# Antibody Fv mutants against a Streptomyces antibiotic biosynthesis monooxygenase

Target: MQPAAIEVVRFTVDPANTDKLLAEHPRFAAAVRENCEGLRSLKLLRVDERTWIDVAEWETRAHALKAAEALPELPACRPLFALIDEGLSMDVGEIAAQD

Starting Fv, with each chain numbered sequentially: VH: EVKLEESGGGLVQPGGSLKLSCAASGFDIDFFRMSWVRQTPDKRLELVAATKHDGDKTYYPDSVKGRFTISRDRAKNTLYLQMSSLKSEDTAMYYCTRREFLYYRPNDYWGQGTLVTVSA VL: DIVMTQSQKFMSTSVGDRVTVTCKASQNIRNVLAWYQQKPGQSPKGLIYSANIRASGVPDRFIGSGSGTDFTLTISNVQSGDLAEYFCQQGRNNKYTFGAGTKLELK

Backbone model:
């Protein structure tokens, strides 16, 4: 049985598109749940005027990586991806300790 | 099935022009970052042109800026590289390649390449 | 521009060995580092992204590591099919750049 995993994706969005990002993110989350297995939660964090982090918990690391491979091909994800200016990093870590 | 097929390479004299084409199938080029990467005879890989997934920004290294232009024809799902003022240093295999919206992912599909030779 | 340096152009090995290919970035690229394999007559193929994540279909014997400026690709239990050229690539920005390559050869 594989441990649960956290996916952290850091990216930028032009500040002028902040409202569009906030409107599209729930639609993106719905598309992920409809087309990918194992998503437990998804939160969008604002770091500064242009920098954002998506934090997703997945049932396993394998679910996270399979989804990352599939999502770019989904038309329903296009509006969110079009808002991303730069992808800064992606990490997928297995939960090793939790309180 | 994702497929990229380059064409338009050939022998050209210095100062000449050439237009490369990359026919894409199995995906819509408007949803991916598309690029041209060349491999010189010494095997070095160099990005020569890139565009964002919807074509609204283009990027060129200084070595080709002002001489090369990346473009697309959405109706034909085809990427182009217009090359002008060609130099011997531009001799290379030119690959069309796809990259998803997030820069941290690799170029996941490459064509077979088309050879450009610039010599007198 | 971000310069990617692969200090070894050639590495000799034998089937079954463990080999480590190194790559250094001229500035901090966090973990936005990819590795490519290129066999003679073929186009490059992606192996590793985000420094340590294997692309689909890549065997477990390919292990990526590193962050910041210093990165490695380790190939354990080298197979004859692994005898190829290996390139690192930074993807920190849209003007991405490659290392000069490291060719893995049979002793």
């Amino acid at each position: 049985m594989q441990p649960a995993a956290i996916e952290v994706v850091r990216f930028t969005v032009d500040p002028a598109n902040t409202d569009k990002l906030l409107a599209e993110h729930p639609r993106f989350a719905a598309a992920v749940r409809e087309n990918c297995e194992g998503l437990r939660s998804l939160k969008l964090l604002r770091v500064d005027e242009r920098t954002w982090i998506d934090v997703a918990e997945w049932e396993t690391r394998a679910h996270a990586l399979k989804a990352a491979e599939a999502l770019p091909e989904l038309p329903a994800c296009r509006p969110l991806f079009a808002l991303i200016d730069e992808g800064l990093s992606m990490d997928v870590g297995e939960i090793a300790a939790q309180d | 099935e994702v497929k990229l097929e380059e064409s338009g390479g050939g022998l050209v004299q210095p100062g000449g022009s050439l237009k490369l084409s990359c026919a894409a199938s199995g995906f819509d080029i408007d949803f991916f970052r598309m690029s041209w990467v060349r491999q010189t005879p010494d095997k070095r890989l160099e990005l020569v042109a890139a565009t964002k997934h919807d074509g609204d920004k283009t990027y060129y290294p200084d070595s080709v800026k002002g001489r090369f232009t990346i473009s697309r024809d959405r109706a034909k799902n085809t990427l182009y590289l217009q090359m002008s003022s060609l130099k011997s240093e531009d001799t290379a295999m030119y690959y069309c390649t796809r990259r998803e919206f997030l820069y941290y992912r690799p170029n996941d599909y490459w064509g077979q390449g088309t050879l450009v030779t610039v010599s007198a | 521009d971000i310069v990617m340096t692969q200090s070894q152009k050639f590495m000799s090995t034998s089937v079954g060995d463990r080999v480590t290919v190194t790559c250094k970035a001229s500035q901090n690229i966090r973990n936005v580092l990819a590795w490519y394999q290129q066999k003679p007559g073929q186009s490059p193929k992606g192996l590793i992204y985000s420094a340590n994540i294997r692309a689909s279909g890549v065997p477990d014997r390919f292990i990526g590591s590193g962050s910041g400026t210093d990165f490695t690709l380790t190939i354990s239990n080298v197979q004859s099919g692994d005898l190829a050229e290996y390139f690192c690539q930074q993807g920190r920005n849209n003007k991405y750049t490659f290392g000069a390559g490291t060719k893995l050869e049979l002793k």

None of these antibodies has been made or assayed, so every structure and binding effect is a prediction.

## 1. Heavy F101W

Q: Is predicted binding preserved, improved or reduced following heavy F101W?

A: Preserved, so the parent, the best design so far, stays. In CDR-H3, tryptophan rests against the target's helical Phe81 just as phenylalanine does. The larger ring finds no new partner.

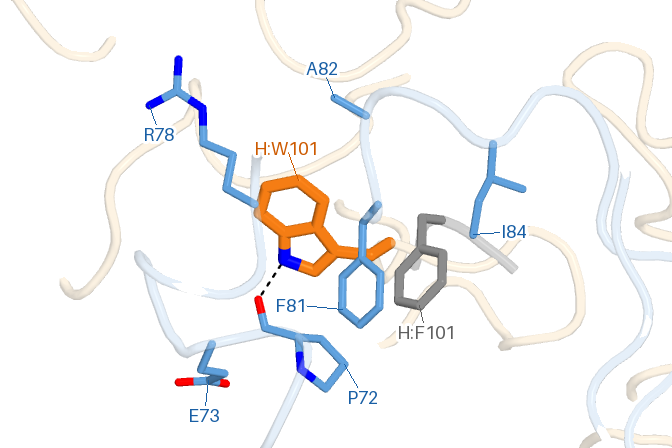
Heavy F101W near target Pro72, Phe81 and Ile84, with the old side chain gray, the new one orange and target residues blue. In every panel, a dashed line is a polar contact in that particular model; only those that persist from model to model count as bonds in the text.

## 2. Heavy F27L, F101L and Y103W

Q: Would heavy F27L, F101L and Y103W compromise the Fv's hold on the target?

A: Unlikely; the predicted hold hardly changes, and the parent stays. Heavy Leu101 keeps target Phe81 and adds Pro72, while heavy Trp103 newly reaches target Glu86 and Gly87. Neither residue at heavy 27, in CDR-H1, makes lasting contact. Touching more surface brings no net gain here.

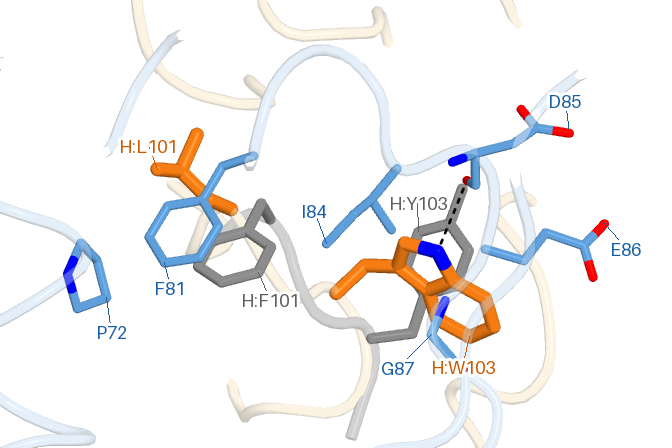
Heavy Y103W and F101L near target Pro72, Phe81, Glu86 and Gly87.

## 3. Heavy F101P and L102R, light R30E

Q: Does combining heavy F101P, heavy L102R and light R30E weaken or strengthen the association?

A: It strengthens the modelled association, and this mutant becomes the parent. Heavy Pro101 retains target Phe81 and may stiffen CDR-H3. Heavy 102 trades leucine's contact with target Ile84 for an arginine that lies against Phe81 and hydrogen-bonds to the Ala68 backbone. In CDR-L1, Glu30 removes a positive charge beside target Arg10. Any of these could contribute.

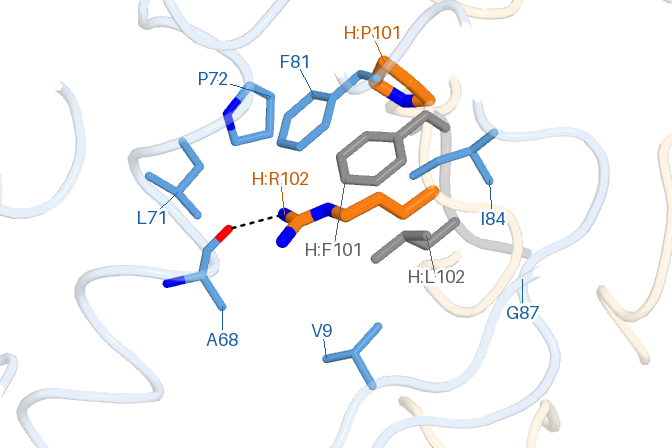
Heavy L102R and F101P near target Ala68, Phe81 and Ile84.

## 4. Light S50Y

Q: Does light S50Y preserve, improve or reduce predicted binding?

A: It preserves binding and is not kept. The CDR-L2 serine only grazes target Met90, whereas tyrosine covers Ser89 and Met90. Meanwhile, the hydrogen bond to the target's Ala68 backbone passes from heavy Arg102 to Arg105.

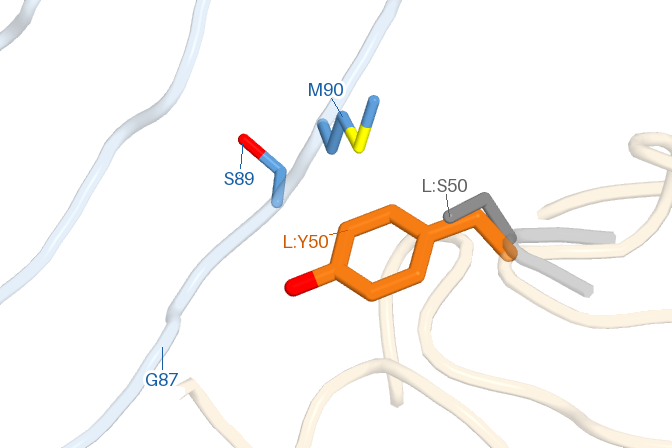
Light S50Y near target Gly87, Ser89 and Met90.

## 5. Heavy Y104F, light S50E and I53L

Q: Would heavy Y104F with light S50E and I53L loosen the hold?

A: Yes, the predicted hold loosens, so the parent stays. Heavy Tyr104 sits against target Val9 and Met90, but phenylalanine merely brushes Gly87. Light Glu50 meets target Met90, light Leu53 gives up isoleucine's contact with Leu65, and light Asn31 loses its bond to the Met90 backbone. Poorer hydrophobic packing may contribute, though no mutation is isolated.

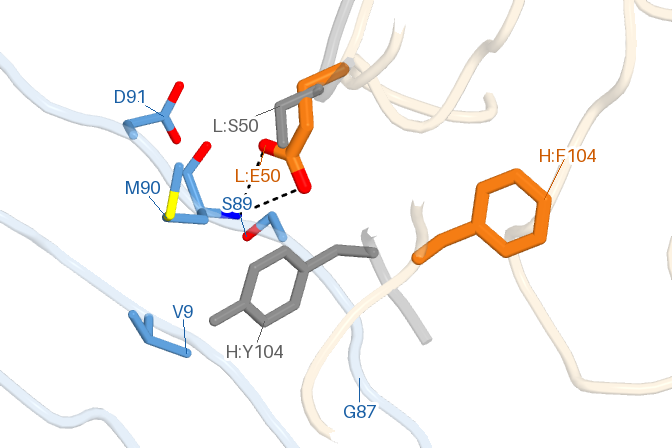
Heavy Y104F and light S50E near target Val9, Gly87 and Met90.

## 6. Light K95R

Q: Does the light K95R mutant associate more weakly or more strongly?

A: More strongly, by prediction, and it becomes the parent. Neither CDR-L3 side chain steadily touches the target, so the effect is presumably indirect. Elsewhere, light Glu30 forms a salt bridge with target Arg10, and heavy Arg102 and Arg105 reach target Ile84 and Glu69, respectively.

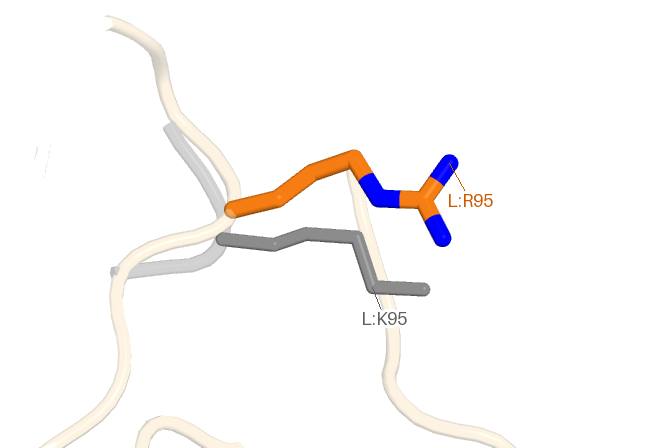
Light K95R, with no target residue close enough to draw.

## 7. Heavy P101F

Q: Is predicted binding preserved, improved or reduced following heavy P101F?

A: Greatly reduced, so proline stays. Both residues contact target Phe81, but with phenylalanine, heavy Arg102 loses target Ile84 and light Arg92 loses its packing and backbone hydrogen bond with target Leu88. In this parent, proline probably shapes the loop in a way that positions other residues.

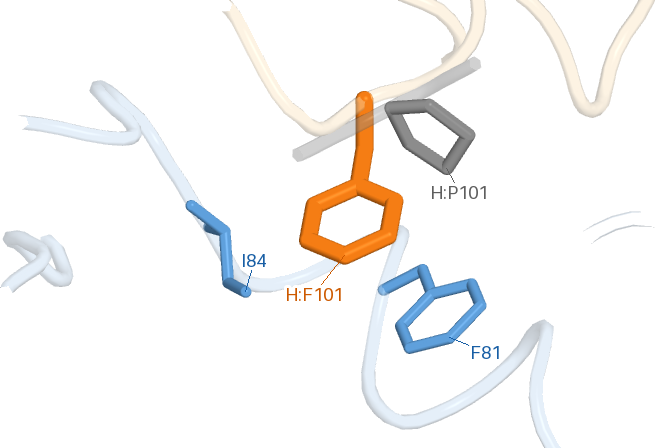
Heavy P101F near target Phe81 and Ile84.

## 8. Heavy E100D, light A55L

Q: Would heavy E100D with light A55L compromise the hold?

A: Unlikely; the predicted hold tightens, and both are carried forward. Heavy Glu100 leans on target Pro72, while the shorter aspartate only skims it and Ala68. Heavy Pro101 now reaches Pro72, perhaps using the freed room, and heavy Phe31 gains target Glu73. Light 55, in CDR-L2, stays clear of the target as either residue, and its share is unknown.

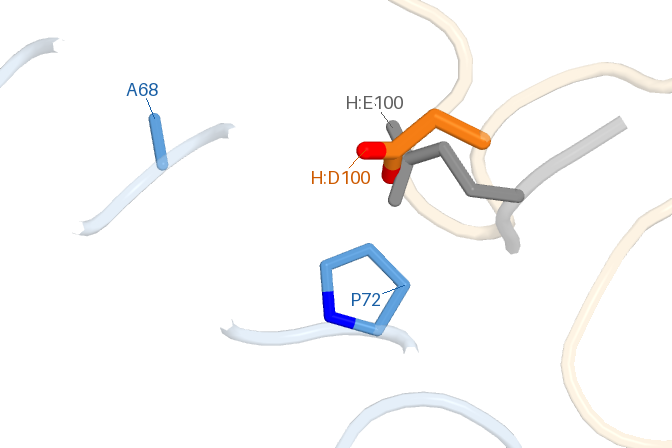
Heavy E100D near target Ala68 and Pro72.

## 9. Light N31K

Q: Does light N31K weaken or strengthen the association?

A: It sharply weakens the modelled association and is dropped. Light Asn31 lies against target Ser89 and hydrogen-bonds to Asp91 and the Met90 backbone. Lysine replaces all this with a salt bridge to Asp91. A short amide seems to fit this strand better than a long, flexible cation.

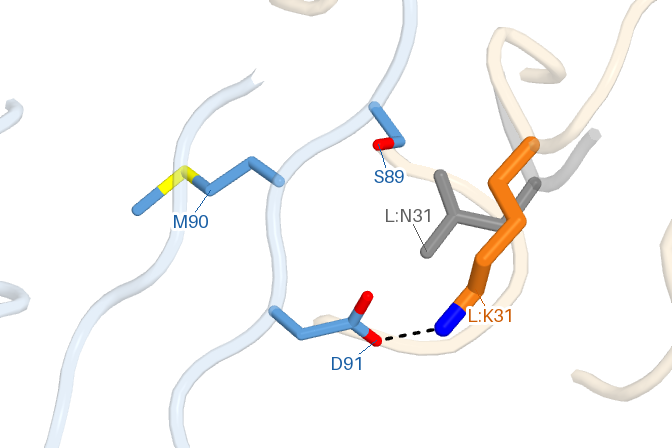
Light N31K near target Ser89, Met90 and Asp91.

## 10. Heavy Y104G, light V32K

Q: Do heavy Y104G and light V32K preserve, improve or reduce predicted binding?

A: They reduce it greatly, and the parent stays. Glycine removes the heavy-chain ring from target Val9 and Met90, while light Lys32 scarcely reaches target Leu88, which valine sits against. The Fv shifts, and CDR-H1 loses target Glu73. Both mutations strip hydrophobic contact, so either could be responsible.

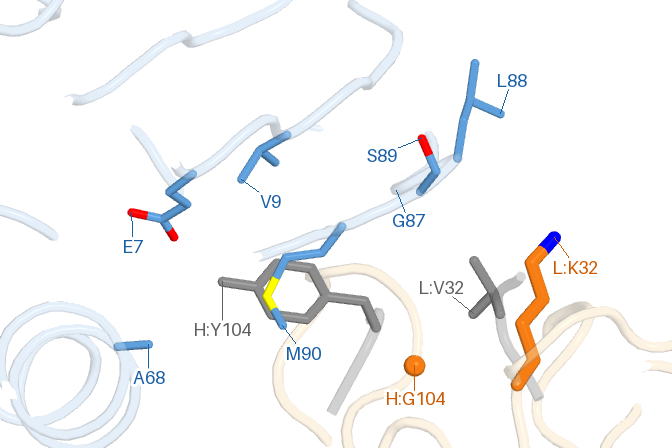
Heavy Y104G and light V32K near target Val9, Leu88 and Met90.

## 11. Heavy R98F

Q: Would heavy R98F compromise the hold?

A: Yes, severely in the prediction, so arginine stays. Heavy Arg98, at the base of CDR-H3, forms a salt bridge with target Glu73. Phenylalanine cannot pair with that charge and makes no lasting contact. Heavy Tyr103 also loses target Ile84 and Asp85, suggesting that the arginine helps seat the loop.

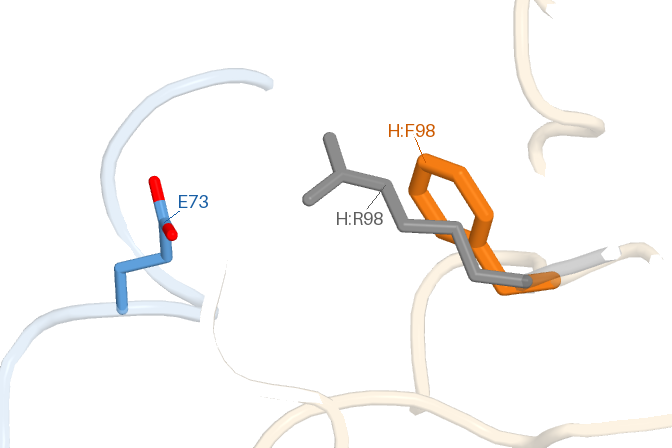
Heavy R98F near target Glu73.

## 12. Light N31D

Q: Does light N31D weaken or strengthen the association?

A: It greatly weakens the predicted association and is not kept. Aspartate resembles asparagine in shape, but its side chain cannot donate hydrogen bonds and puts a negative charge beside target Asp91. The bonds to Met90 and Asp91 vanish, and the Fv shifts. With lysine also faring badly, this site appears to favor the neutral amide.

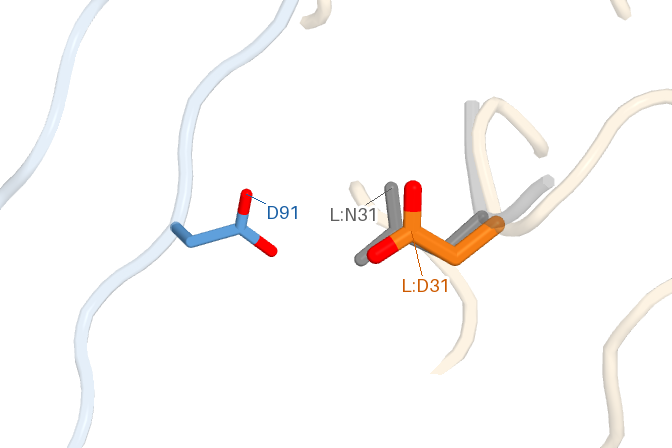
Light N31D near target Asp91, with the old binder overlaid on the new pose.

## 13. Heavy R105E

Q: Is predicted binding preserved, improved or reduced following heavy R105E?

A: Greatly reduced, so the parent stays. In CDR-H3, Arg105 lies against target Glu69, whereas glutamate only brushes Ala68. Heavy Arg102 also loses target Ala68. Repulsion from this acidic helix is a plausible cause.

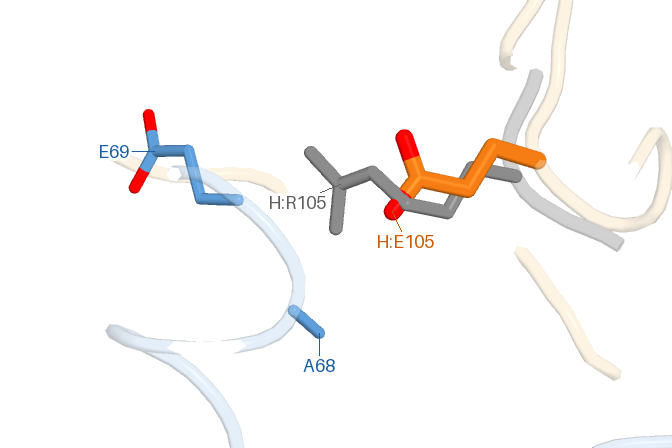
Heavy R105E near target Ala68 and Glu69.

## 14. Heavy F31Y and Y103F, light S50R

Q: Would heavy F31Y and Y103F with light S50R loosen the hold?

A: Yes, the predicted hold is far looser, and none is kept. Heavy Tyr31 retains target Pro72, Glu73 and Arg78 but loses Pro75. Heavy Phe103 lacks tyrosine's hydrogen bond to the target's Asp85 backbone. Light Arg50 gains one to the target's Met90 backbone, yet heavy Arg98 loses its salt bridge with Glu73. That loss may matter, but cannot be traced to one mutation.

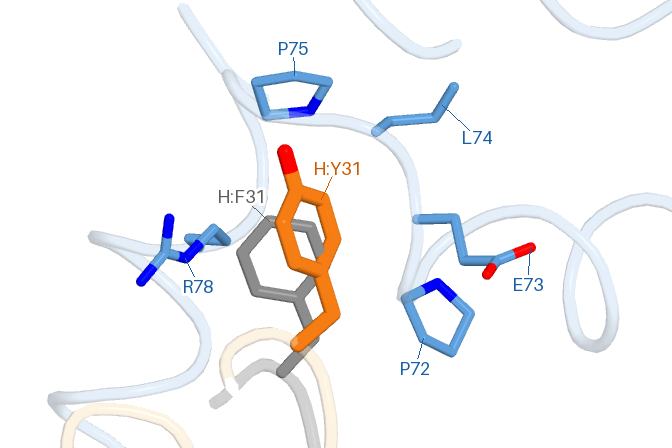
Heavy F31Y near target Pro72, Glu73, Pro75 and Arg78.

## 15. Heavy R33H

Q: Does heavy R33H weaken or strengthen the association?

A: It strengthens the computed association, and this mutant becomes the parent. The CDR-H1 arginine only grazes target Ile84, and histidine makes no steady contact. Heavy Arg102 gains target Leu71, while heavy His53 loses its bond to the target's Ala82 backbone. These contacts do not clearly explain the gain.

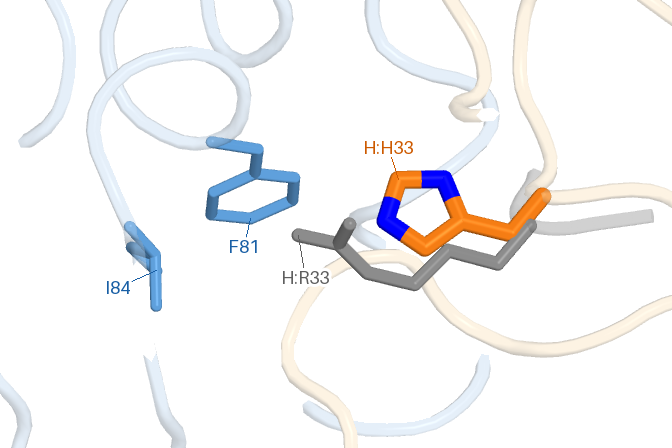
Heavy R33H near target Phe81 and Ile84.

## 16. Heavy F32I and D100V

Q: Do heavy F32I and D100V preserve, improve or reduce predicted binding?

A: They reduce it greatly, so the parent stays. Heavy Phe32 rests against target Pro72 and Glu73, while isoleucine loses both. Heavy Val100 reaches target Pro72 and Phe81, more than aspartate does, but the Fv shifts and heavy Phe31 loses Glu73 and Pro75. Either the missing ring or the new valine may unseat CDR-H1.

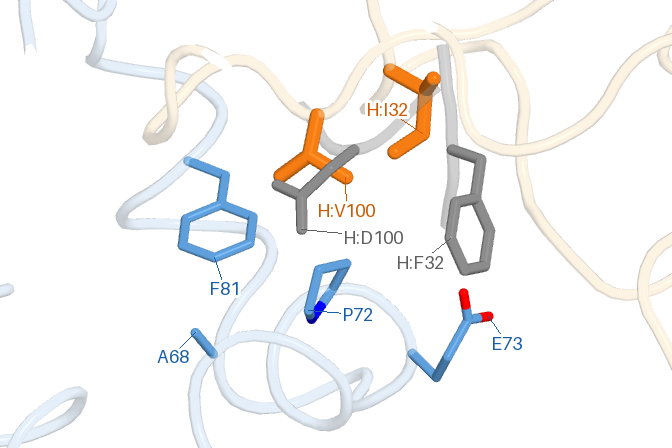
Heavy D100V and F32I near target Pro72, Glu73 and Phe81.

## The final design

The best design is mutant 15, predicted to bind far better than the start, with a confidently modelled interface. It carries heavy R33H, E100D, F101P and L102R, and light R30E, A55L and K95R.

Final sequence: VH: EVKLEESGGGLVQPGGSLKLSCAASGFDIDFFHMSWVRQTPDKRLELVAATKHDGDKTYYPDSVKGRFTISRDRAKNTLYLQMSSLKSEDTAMYYCTRRDPRYYRPNDYWGQGTLVTVSA VL: DIVMTQSQKFMSTSVGDRVTVTCKASQNIENVLAWYQQKPGQSPKGLIYSANIRLSGVPDRFIGSGSGTDFTLTISNVQSGDLAEYFCQQGRNNRYTFGAGTKLELK

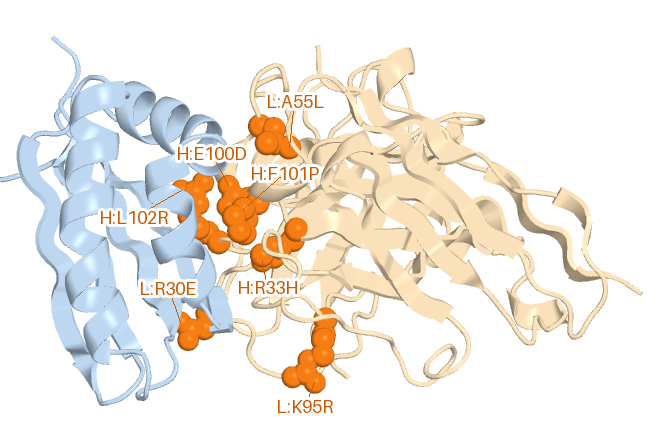
The final complex, with the target pale blue, the Fv pale orange and side chains that differ from the start as orange spheres.

## What this target wants

Against the target's helical surface, the predictions favor positive charge at heavy 98 and 105, facing Glu73 and Glu69, and proline at heavy 101, over Pro72 and Phe81. The best design also has phenylalanines at heavy 31 and 32 around target Pro72, and heavy Arg102 reaching Ala68, Leu71 and Phe81, though these are never varied alone.

Along the target's strands, the predictions favor asparagine at light 31 for Met90 and Asp91. Mutations made in combination also point to glutamate at light 30 opposite Arg10, valine at light 32 against Leu88, and tyrosine at heavy 104 over Val9 and Met90. Heavy His33 and light Arg95 are favored without steady target contact.

The predictions disfavor either charge at light 31, an acid at heavy 105, losing the Glu73 salt bridge and restoring phenylalanine at heavy 101. Extra aromatic bulk at light 50 or heavy 101 brings no predicted gain.